# Helix Edits on a Minibinder: Questions and Answers

The target is the CPCC family cysteine-rich protein from Chryseobacterium, and the binder is a 68-residue minibinder.

Target sequence: MKDIFEFKASVDNDAYRFTEEIVDSFIAFIESKSVFWGGGYSENYIQGSICCDEKLYIDEEDLQNEIVAYFQKLNDNIEVEISIFGVPKIRFDYLQCFCCGYFTIEERGNYQICPVCFWEDDGGRELTKISSPNHMILKEGRENFSRFGACDERFVKYAIKNPEDKFKKGDL

Starting binder sequence: MERLKLDGDMEKVFRAFLQRMKQDYPDQFRKHSEALMAGPNDSEEIIRFFSKPENRELAEIYQDILSQ

Computed backbone of the complex, before any changes:
């Protein structure tokens, strides 16, 4: 299998939602073109890579236009972006983890565990205040992530290895 | 003879697994929701949980998540 391009179809508001039924129909559409989709979705987006058999000829521009037309027929508010493979995927609907800087948190202060660094989000932003669920100050968690890729050595082997392929990173 | 040391904080690892499963494997999360919600409370229970034959699919998903 070879990746031929990446795409993101997204909406900015609640006027349209990508339901499971819509995603299943999109998969059927993609497979009818002798290609496959690998990626993720939420209510606000569908994104990922389009791939095919190594030996299959695909008119990539024609396929890209068909995908754009497919989403535009569903709803005028859907924006479709096409990119050349090798550009990191970016999730747009997450909050920034205060430890590692990746946008991985669905809801602030809900004790979700960042998949990149394993920091448990208690909503705290103070660098020198002990974070009860993490048993350390945020500054230490950041230093640990910089050194070995997780907020605590115990969690290094459970952390995502290539977070830049799945999540946007911002400045802390 | 010393006791076998458990790896890391397995409670937190299991909670991270549940979070990832809910996000990335929603159908399987729903299928196993009762077992997952009534599931292990400590490290020994987590190991036993994934060792049970009825939880084979969950153990496979866990290995897939770890390989990412």
């Amino acid at each position: 299998m070879k990746d031929i391009f990446e795409f993101k179809a997204s909406v900015d508001n609640d006027a349209y939602r990508f339901t499971e039924e819509i995603v299943d129909s999109f998969i059927a559409f993609i497979e009818s073109k002798s290609v496959f989709w690998g990626g993720g979705y939420s209510e606000n987006y569908i994104q990922g890579s389009i791939c095919c058999d190594e030996k299959l000829y695909i008119d990539e521009e024609d396929l890209q236009n068909e995908i754009v037309a497919y989403f535009q027929k569903l709803n005028d508010n859907i924006e479709v972006e096409i990119s050349i493979f090798g550009v990191p995927k970016i999730r747009f609907d997450y909050l920034q983890c205060f430890c590692c800087g990746y946008f991985t948190i669905e809801e602030r202060g809900n004790y979700q565990i960042c998949p990149v660094c394993f920091w448990e989000d208690d909503g705290g932003r103070e660098l020198t205040k002990i974070s009860s669920p993490n048993h350390m100050i945020l500054k230490e968690g950041r230093e640990n992530f910089s050194r070995f890729g997780a907020c605590d050595e115990r969690f290094v082997k459970y952390a995502i290895k290539n977070p830049e392929d799945k999540f946007k990173k911002g400045d802390l | 003879m010393e006791r076998l040391k458990l790896d890391g904080d397995m409670e937190k690892v299991f909670r991270a697994f549940l979070q990832r499963m809910k996000q990335d494997y929603p159908d399987q999360f729903r299928k196993h929701s009762e077992a997952l919600m009534a599931g292990p409370n400590d490290s020994e229970e987590i190991i036993r949980f994934f060792s049970k034959p009825e939880n084979r699919e969950l153990a496979e998903i866990y290995q897939d998540i770890l390989s990412q």

Every structure here is a model and every verdict on binding is a prediction drawn from a modelled interface; nothing has been measured.

## E57Q

Q: The starting binder is the best design so far. Its E57 sits in helix 4. How does the mutation E57Q alter the way the binder recognises the target?

A: Recognition is predicted to stay about the same, so the starting binder remains the best design so far. E57 has no lasting contact with the target, and neither does Q57. The mutation removes a negative charge, but with no target residue engaged before or after, there is little for that change to act on. The modelled pose does shift, and the contacts do not say why.

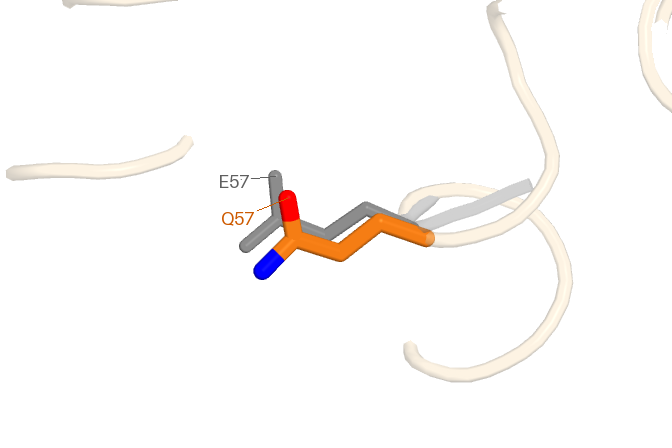
Close-up of E57Q, with the old side chain in gray and the new one in orange; no target residue is close enough to be drawn. In every panel, a dashed line is a polar contact in that particular model; the text follows the consensus of the predictions, so the two can differ.

## G8F and Q23H

Q: Two mutations in helix 1 arrive together: G8F, and Q23H close to the target's E106. Predict the outcome of the pair on complex formation with the target.

A: Complex formation is predicted to be more or less unaffected, and the best design so far does not change. Position 8 makes no steady contact as glycine or as phenylalanine. Position 23 changes more: Q23 only grazes the target's E106, whereas H23 hydrogen-bonds to and packs against both Y94 and E106. Histidine's aromatic, polar ring suits a tyrosine beside an acid, yet these extra contacts bring no predicted gain for the pair.

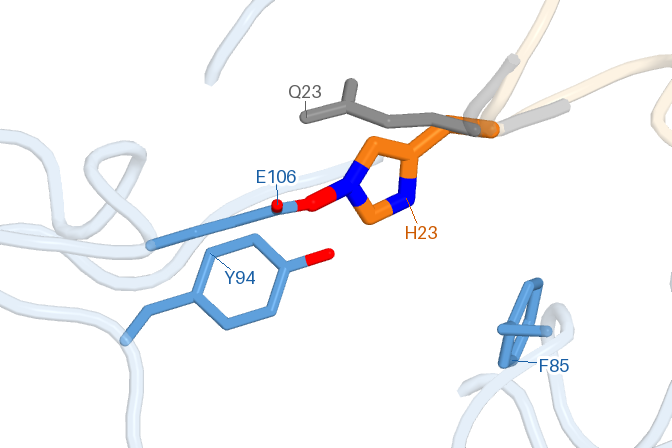
Close-up of Q23H, with target residues F85, Y94 and E106.

## K12R and Q23E

Q: Helix 1 of the binder now takes K12R and Q23E together. Is binding to the target worse or better with this candidate?

A: Worse, by prediction, so both mutations are dropped. In the best design so far, K12 packs against the target's I113 and F155 and hydrogen-bonds to N134 and to the backbone of F118, while Q23 has only a slight contact with E106. The candidate's pose is too uncertain for its new contacts to be read. One likely contributor is E23, which would put a negative charge near the target's own acid, E106. K12R keeps its positive charge but changes the side chain's shape, and the pair cannot be separated.

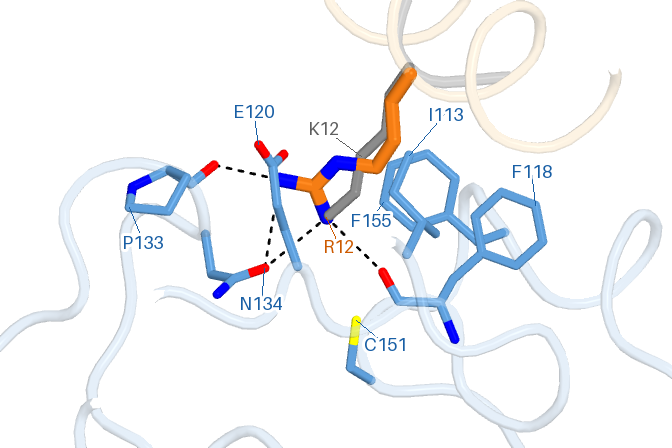
Close-up of K12R, with target residues I113, F118, E120, P133, N134, C151 and F155.

## R15E

Q: R15, in helix 1, faces a strand of the target. How does R15E alter the way the binder recognises the target?

A: Recognition is predicted to worsen, and R15 stays. The arginine packs on the target's I113 and forms a salt bridge with E120. No reliable pose emerges for E15, but the charge reversal offers a plausible reason: an attraction to E120 would become a repulsion between two acids. As this mutation is made alone, the predicted loss belongs to it.

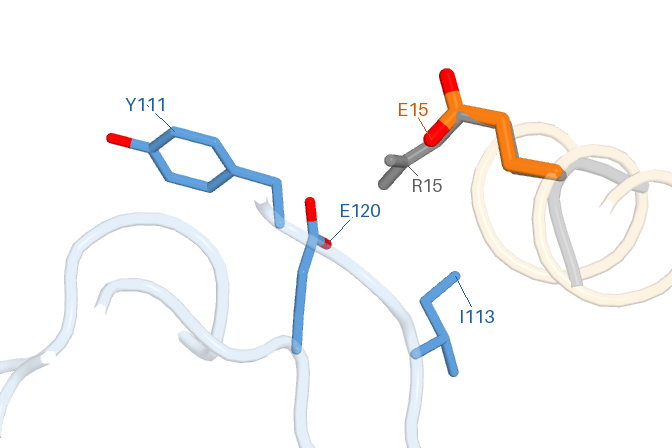
Close-up of R15E, with target residues Y111, I113 and E120.

## D9Y and R15L

Q: D9 and R15 both lie on helix 1 and both form salt bridges with the target. Predict the outcome of D9Y with R15L on complex formation.

A: Complex formation is predicted to be disfavoured, and the best design so far is kept. D9 pairs with the target's R154 and also packs on F155; R15 pairs with E120 and packs on I113. The candidate's own contacts cannot be read with confidence. Leucine is uncharged, so it cannot replace R15's salt bridge, which may account for part of the loss. What tyrosine does at position 9 remains open, because the two mutations are not tested apart.

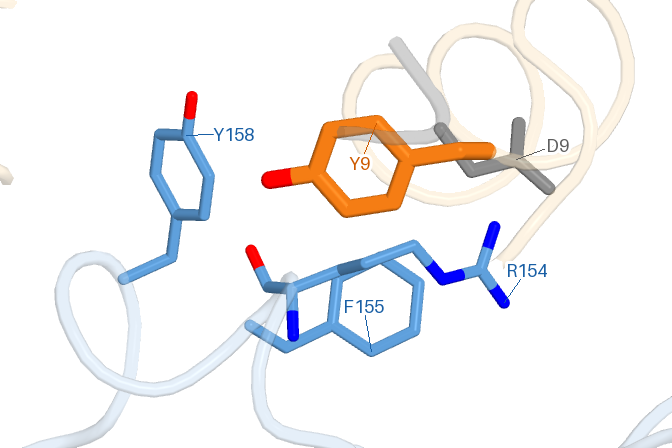
Close-up of D9Y, with target residues R154, F155 and Y158.

## D7E and D24W

Q: D7 sits in the loop before helix 1, and D24 near that helix's far end. Is binding to the target worse or better with D7E and D24W?

A: Neither; the candidate is predicted to bind about as well as the best design so far, which stays in place. Position 7 touches nothing steadily, as aspartate or as glutamate. D24 also lacks a steady contact, but W24 packs against the target's I160. A large aromatic side chain beside isoleucine is reasonable nonpolar chemistry, though here it earns no predicted advantage. The pose shifts too, so other small changes may offset the new contact.

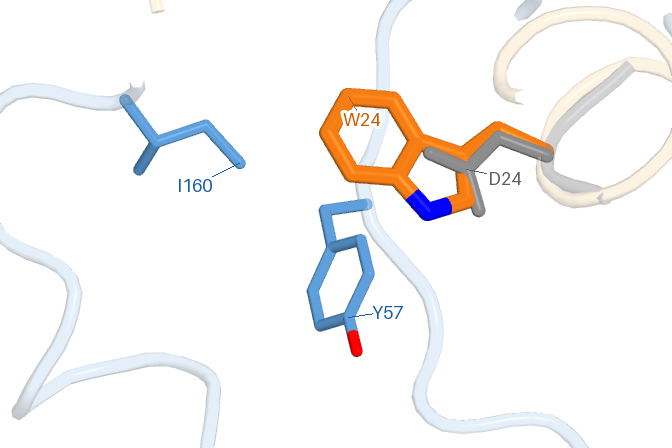
Close-up of D24W, with target residues Y57 and I160.

## K12Y and R15K

Q: Two neighbouring basic residues on helix 1 change at once, K12Y and R15K. How do they alter the way the binder recognises the target?

A: Recognition is predicted to worsen, and neither mutation is kept. K12 packs on the target's I113 and F155 and hydrogen-bonds to N134 and the backbone of F118; R15 packs on I113 and pairs with E120. The new pose is not dependable enough to show what replaces these contacts. R15K preserves the positive charge, while K12Y gives one up close to the acidic E120, which may be part of the problem. The pair leaves the blame undivided.

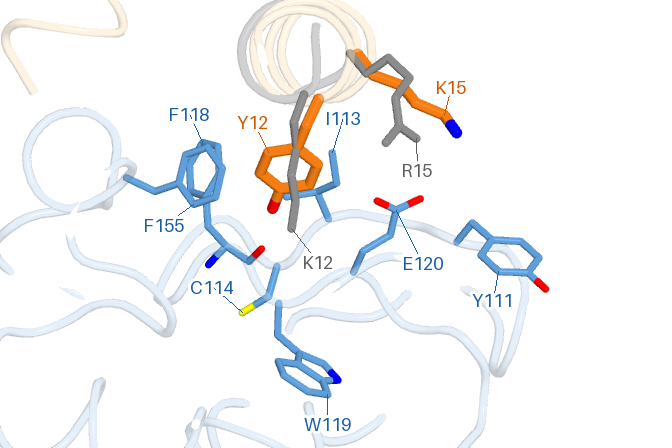
Close-up of K12Y and R15K, with target residues Y111, I113, C114, F118, W119, E120 and F155.

## A16V

Q: A16 sits mid-helix 1, packed against the target's I113 and F118. Predict the outcome of A16V on complex formation.

A: Complex formation is predicted to be strongly favoured, and A16V becomes part of the best design so far. V16 keeps the contacts with I113 and F118 and adds P115. The likely reason is size: valine is a larger nonpolar side chain, so it can cover more of this nonpolar patch.

The pose also shifts, and neighbours regroup. K12 gives up its hydrogen bonds to N134 and the F118 backbone, but gains a salt bridge with E120 and a hydrogen bond to the backbone of P133. Q19 stops packing on I113 and hydrogen-bonds to Q112 instead.

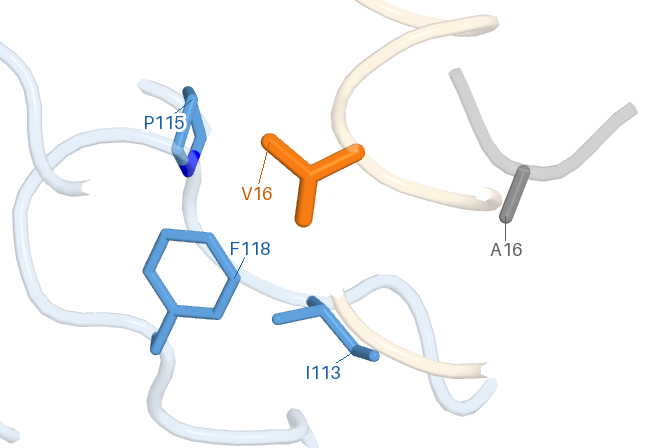
Close-up of A16V, with target residues I113, P115 and F118.

## D27S

Q: D27 lies at the start of helix 2. Is binding to the target worse or better with D27S added to the best design so far?

A: Much worse, by prediction, so D27 is retained. The contacts do not explain this result: D27 has no steady contact with the target, and the pose with S27 is too uncertain to interpret. The mutation swaps a charged side chain for a small polar one, but nothing in the model shows why that should cost so much.

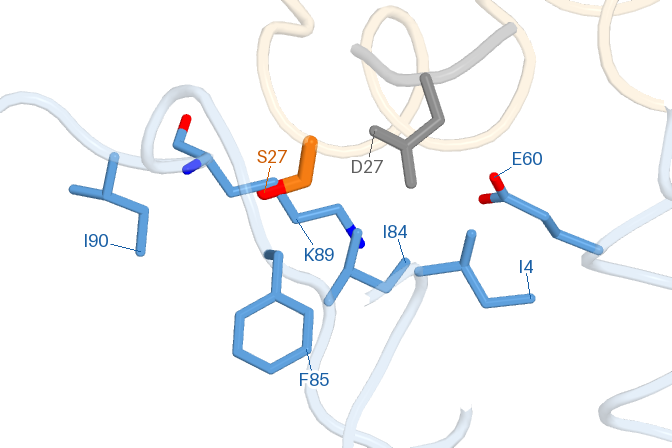
Close-up of D27S, with target residues I4, E60, I84, F85, K89 and I90.

## K12L and D24N

Q: In the best design so far, K12 pairs with the target's E120 and D24 pairs with its K166. How do K12L and D24N together alter recognition?

A: Recognition is predicted to worsen greatly, and both original residues stay. K12 also packs on I113 and F155 and hydrogen-bonds to the backbone of P133. No trustworthy pose shows what L12 and N24 do. Both replacements are uncharged, so neither can re-form its salt bridge, a probable reason for the loss. How much each mutation contributes is unknown.

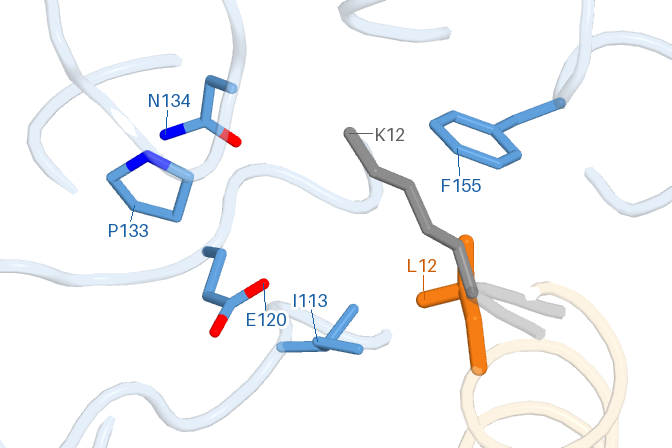
Close-up of K12L, with target residues I113, E120, P133, N134 and F155.

## Q28F and E57Q

Q: Q28F in helix 2 is now combined with E57Q in helix 4. Predict the outcome on complex formation with the target.

A: Complex formation is predicted to be strongly disfavoured, and the best design so far is unchanged. Q28 has no steady contact, and E57 makes only a slight one with the target's A159, so the old contacts give no clear reason. The new pose is unreliable as well. E57Q alone was nearly neutral in the starting binder, which casts some suspicion on Q28F, but the background has since changed and the pair is not split.

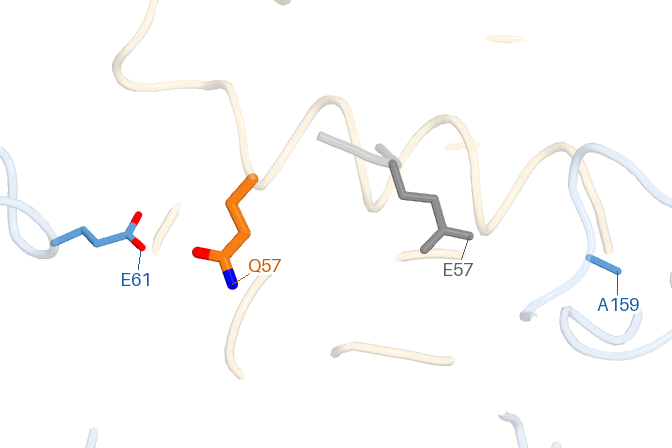
Close-up of E57Q, with target residues E61 and A159.

## D27S and P40K

Q: D27S returns, this time with P40K in a loop of the binder. Is binding to the target worse or better with the two together?

A: Better, by prediction, and both mutations join the best design so far. S27 has only a faint contact with the target's I84, and K40 has no steady contact, just as P40 had none. Elsewhere, M10 now packs on the target's Y158.

The comparison is instructive: in this same background, D27S alone was predicted to be much worse, so the presence of P40K changes its outcome. The contacts do not show how, and P40K by itself is untested.

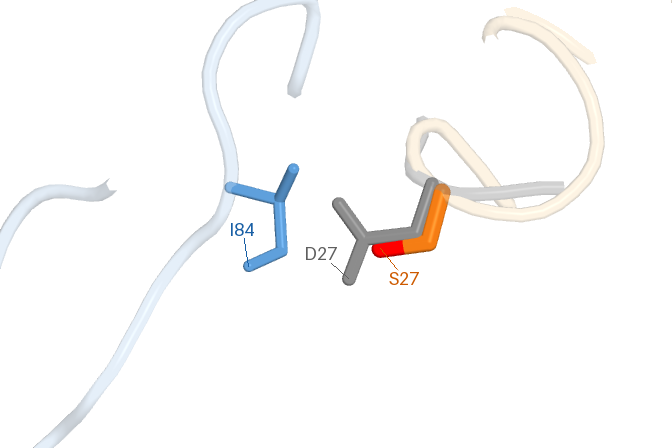
Close-up of D27S, with target residue I84.

## R15E, revisited

Q: In the best design so far, R15 packs on the target's I113, pairs with E120 and hydrogen-bonds to the backbone of Y111. How does R15E alter recognition now?

A: Recognition is predicted to worsen greatly, and R15 is kept. This time the contacts can be read. E15 still packs on I113, but the salt bridge and the hydrogen bond are gone. As before, placing an acid near E120 is the likeliest fault.

The pose shifts, with mixed effects. Q19 packs on P115, and R20 gains hydrogen bonds to the backbones of P115 and Y158 while moving away from the like-charged K166. Against that, M10 loses Y158 and Q23 loses its hydrogen bond to E106. The gains do not rescue the prediction.

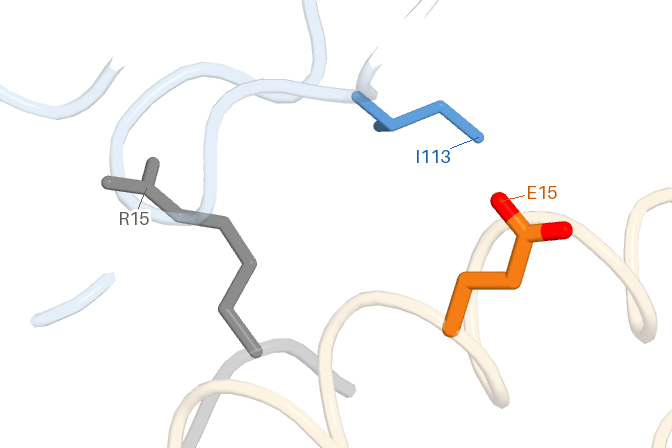
Close-up of R15E, with target residue I113.

## V13Y and Q19N

Q: V13 packs on the target's F155 and Y158, and Q19 packs on and hydrogen-bonds to Q112. Predict the outcome of V13Y with Q19N on complex formation.

A: Complex formation is predicted to be strongly disfavoured, and both helix 1 residues stay as they were. The candidate has no pose firm enough to reveal its contacts. Size may matter at both places: tyrosine is much bulkier than valine, and asparagine is shorter than glutamine. Either change could disturb a fitted contact, and the pair does not show which one does.

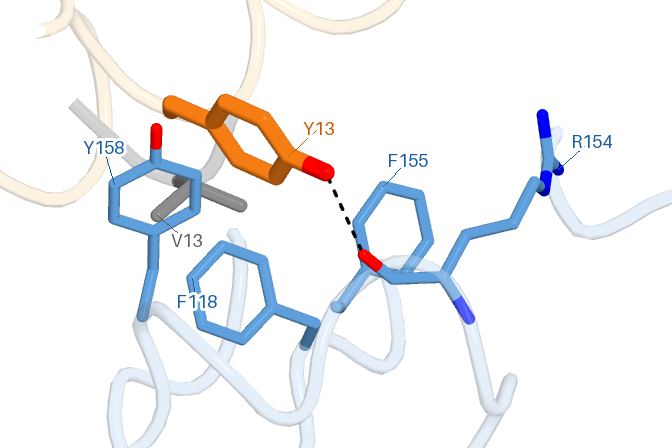
Close-up of V13Y, with target residues F118, R154, F155 and Y158.

## D9F and K22R

Q: D9 pairs with the target's R154 and packs on F155; K22 only brushes V87. Is binding to the target worse or better with D9F and K22R?

A: Better, by prediction, and both mutations are carried forward. F9 gives up the salt bridge but still packs on R154 and F155, and adds Y158. R22 forms a salt bridge with the target's E106. An aromatic side chain among F155 and Y158, and a positive one beside an acid, both make chemical sense, though the gain belongs to the pair. Further away, S27 gains a hydrogen bond to E60, and E57 gains one to the backbone of K161.

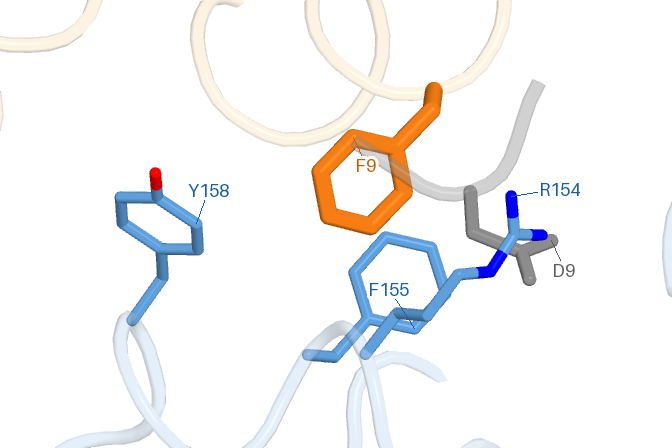
Close-up of D9F, with target residues R154, F155 and Y158.

## R20K and R30P

Q: R20, in helix 1, packs on the target's P115 and I160 but sits near the like-charged K166. R30, in helix 2, packs on I84. How do R20K and R30P alter recognition?

A: Recognition is predicted to worsen greatly, and both arginines stay. The new contacts cannot be read with confidence. R20K keeps the positive charge, so it would not remove the tension with K166. R30P replaces a long side chain with a compact one that fits poorly inside a helix, a likely source of trouble, but the pair leaves that unproven.

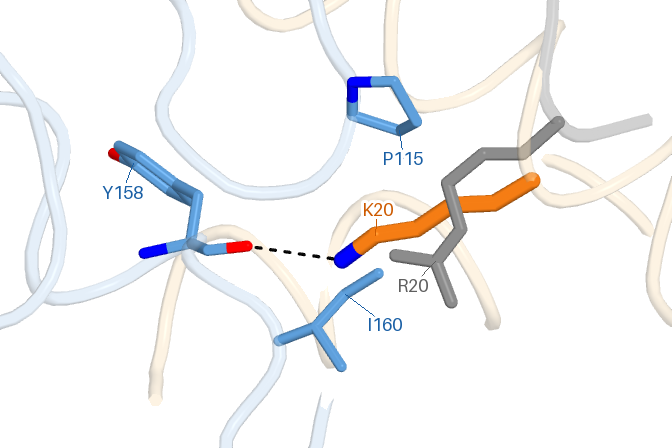
Close-up of R20K, with target residues P115, Y158 and I160.

## The overall best design

The best design overall is the one carrying A16V, D27S, P40K, D9F and K22R. It is predicted to bind far better than the starting binder.

Final binder sequence: MERLKLDGFMEKVFRVFLQRMRQDYPSQFRKHSEALMAGKNDSEEIIRFFSKPENRELAEIYQDILSQ

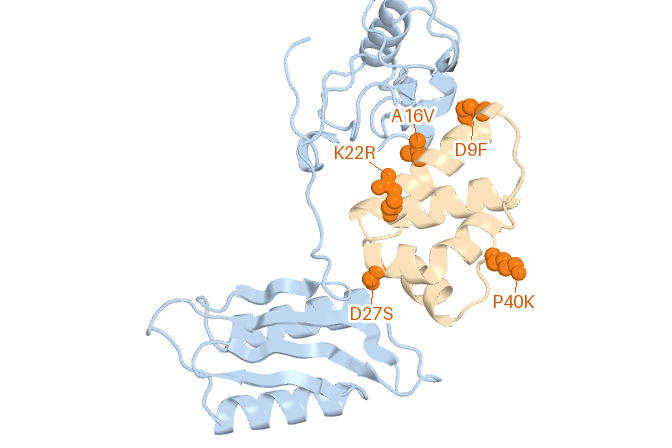
The whole final complex, with the target in pale blue, the binder in pale orange, and the side chains that differ from the start as orange spheres.

## What this target wants from a binder

The predictions favor a binder whose helix 1 carries most of the interface, combining nonpolar contacts with well-placed charges. The clearest lesson is at position 16, where valine covers the target's I113, P115 and F118 better than alanine does. Position 13 also faces a nonpolar area, F155 and Y158, and valine is the safer choice there, since the tyrosine variant fell sharply, though alongside Q19N.

Position 9 appears to accept phenylalanine against R154, F155 and Y158. That gain came with K22R, and tyrosine at position 9 was tried only beside R15L, in a candidate that did worse.

Basic residues suit the neighbourhood of the target's E120. Arginine at position 15 is the best supported, because glutamate alone was predicted to do harm in two backgrounds; leucine and lysine also appeared in losing pairs. Lysine is favored at position 12, where arginine, tyrosine and leucine all sat in losing pairs. Near E106, arginine at position 22 offers a matching charge, while an added acid at position 23 is best avoided. D24 can pair with K166, although its value was never isolated.

Some limits deserve respect. Positions 27 and 40 should be considered together, since serine at 27 was favored only with lysine at 40. Proline within helix 2 is a risk. And a new contact is no guarantee: H23 and W24 both gained one without a predicted improvement.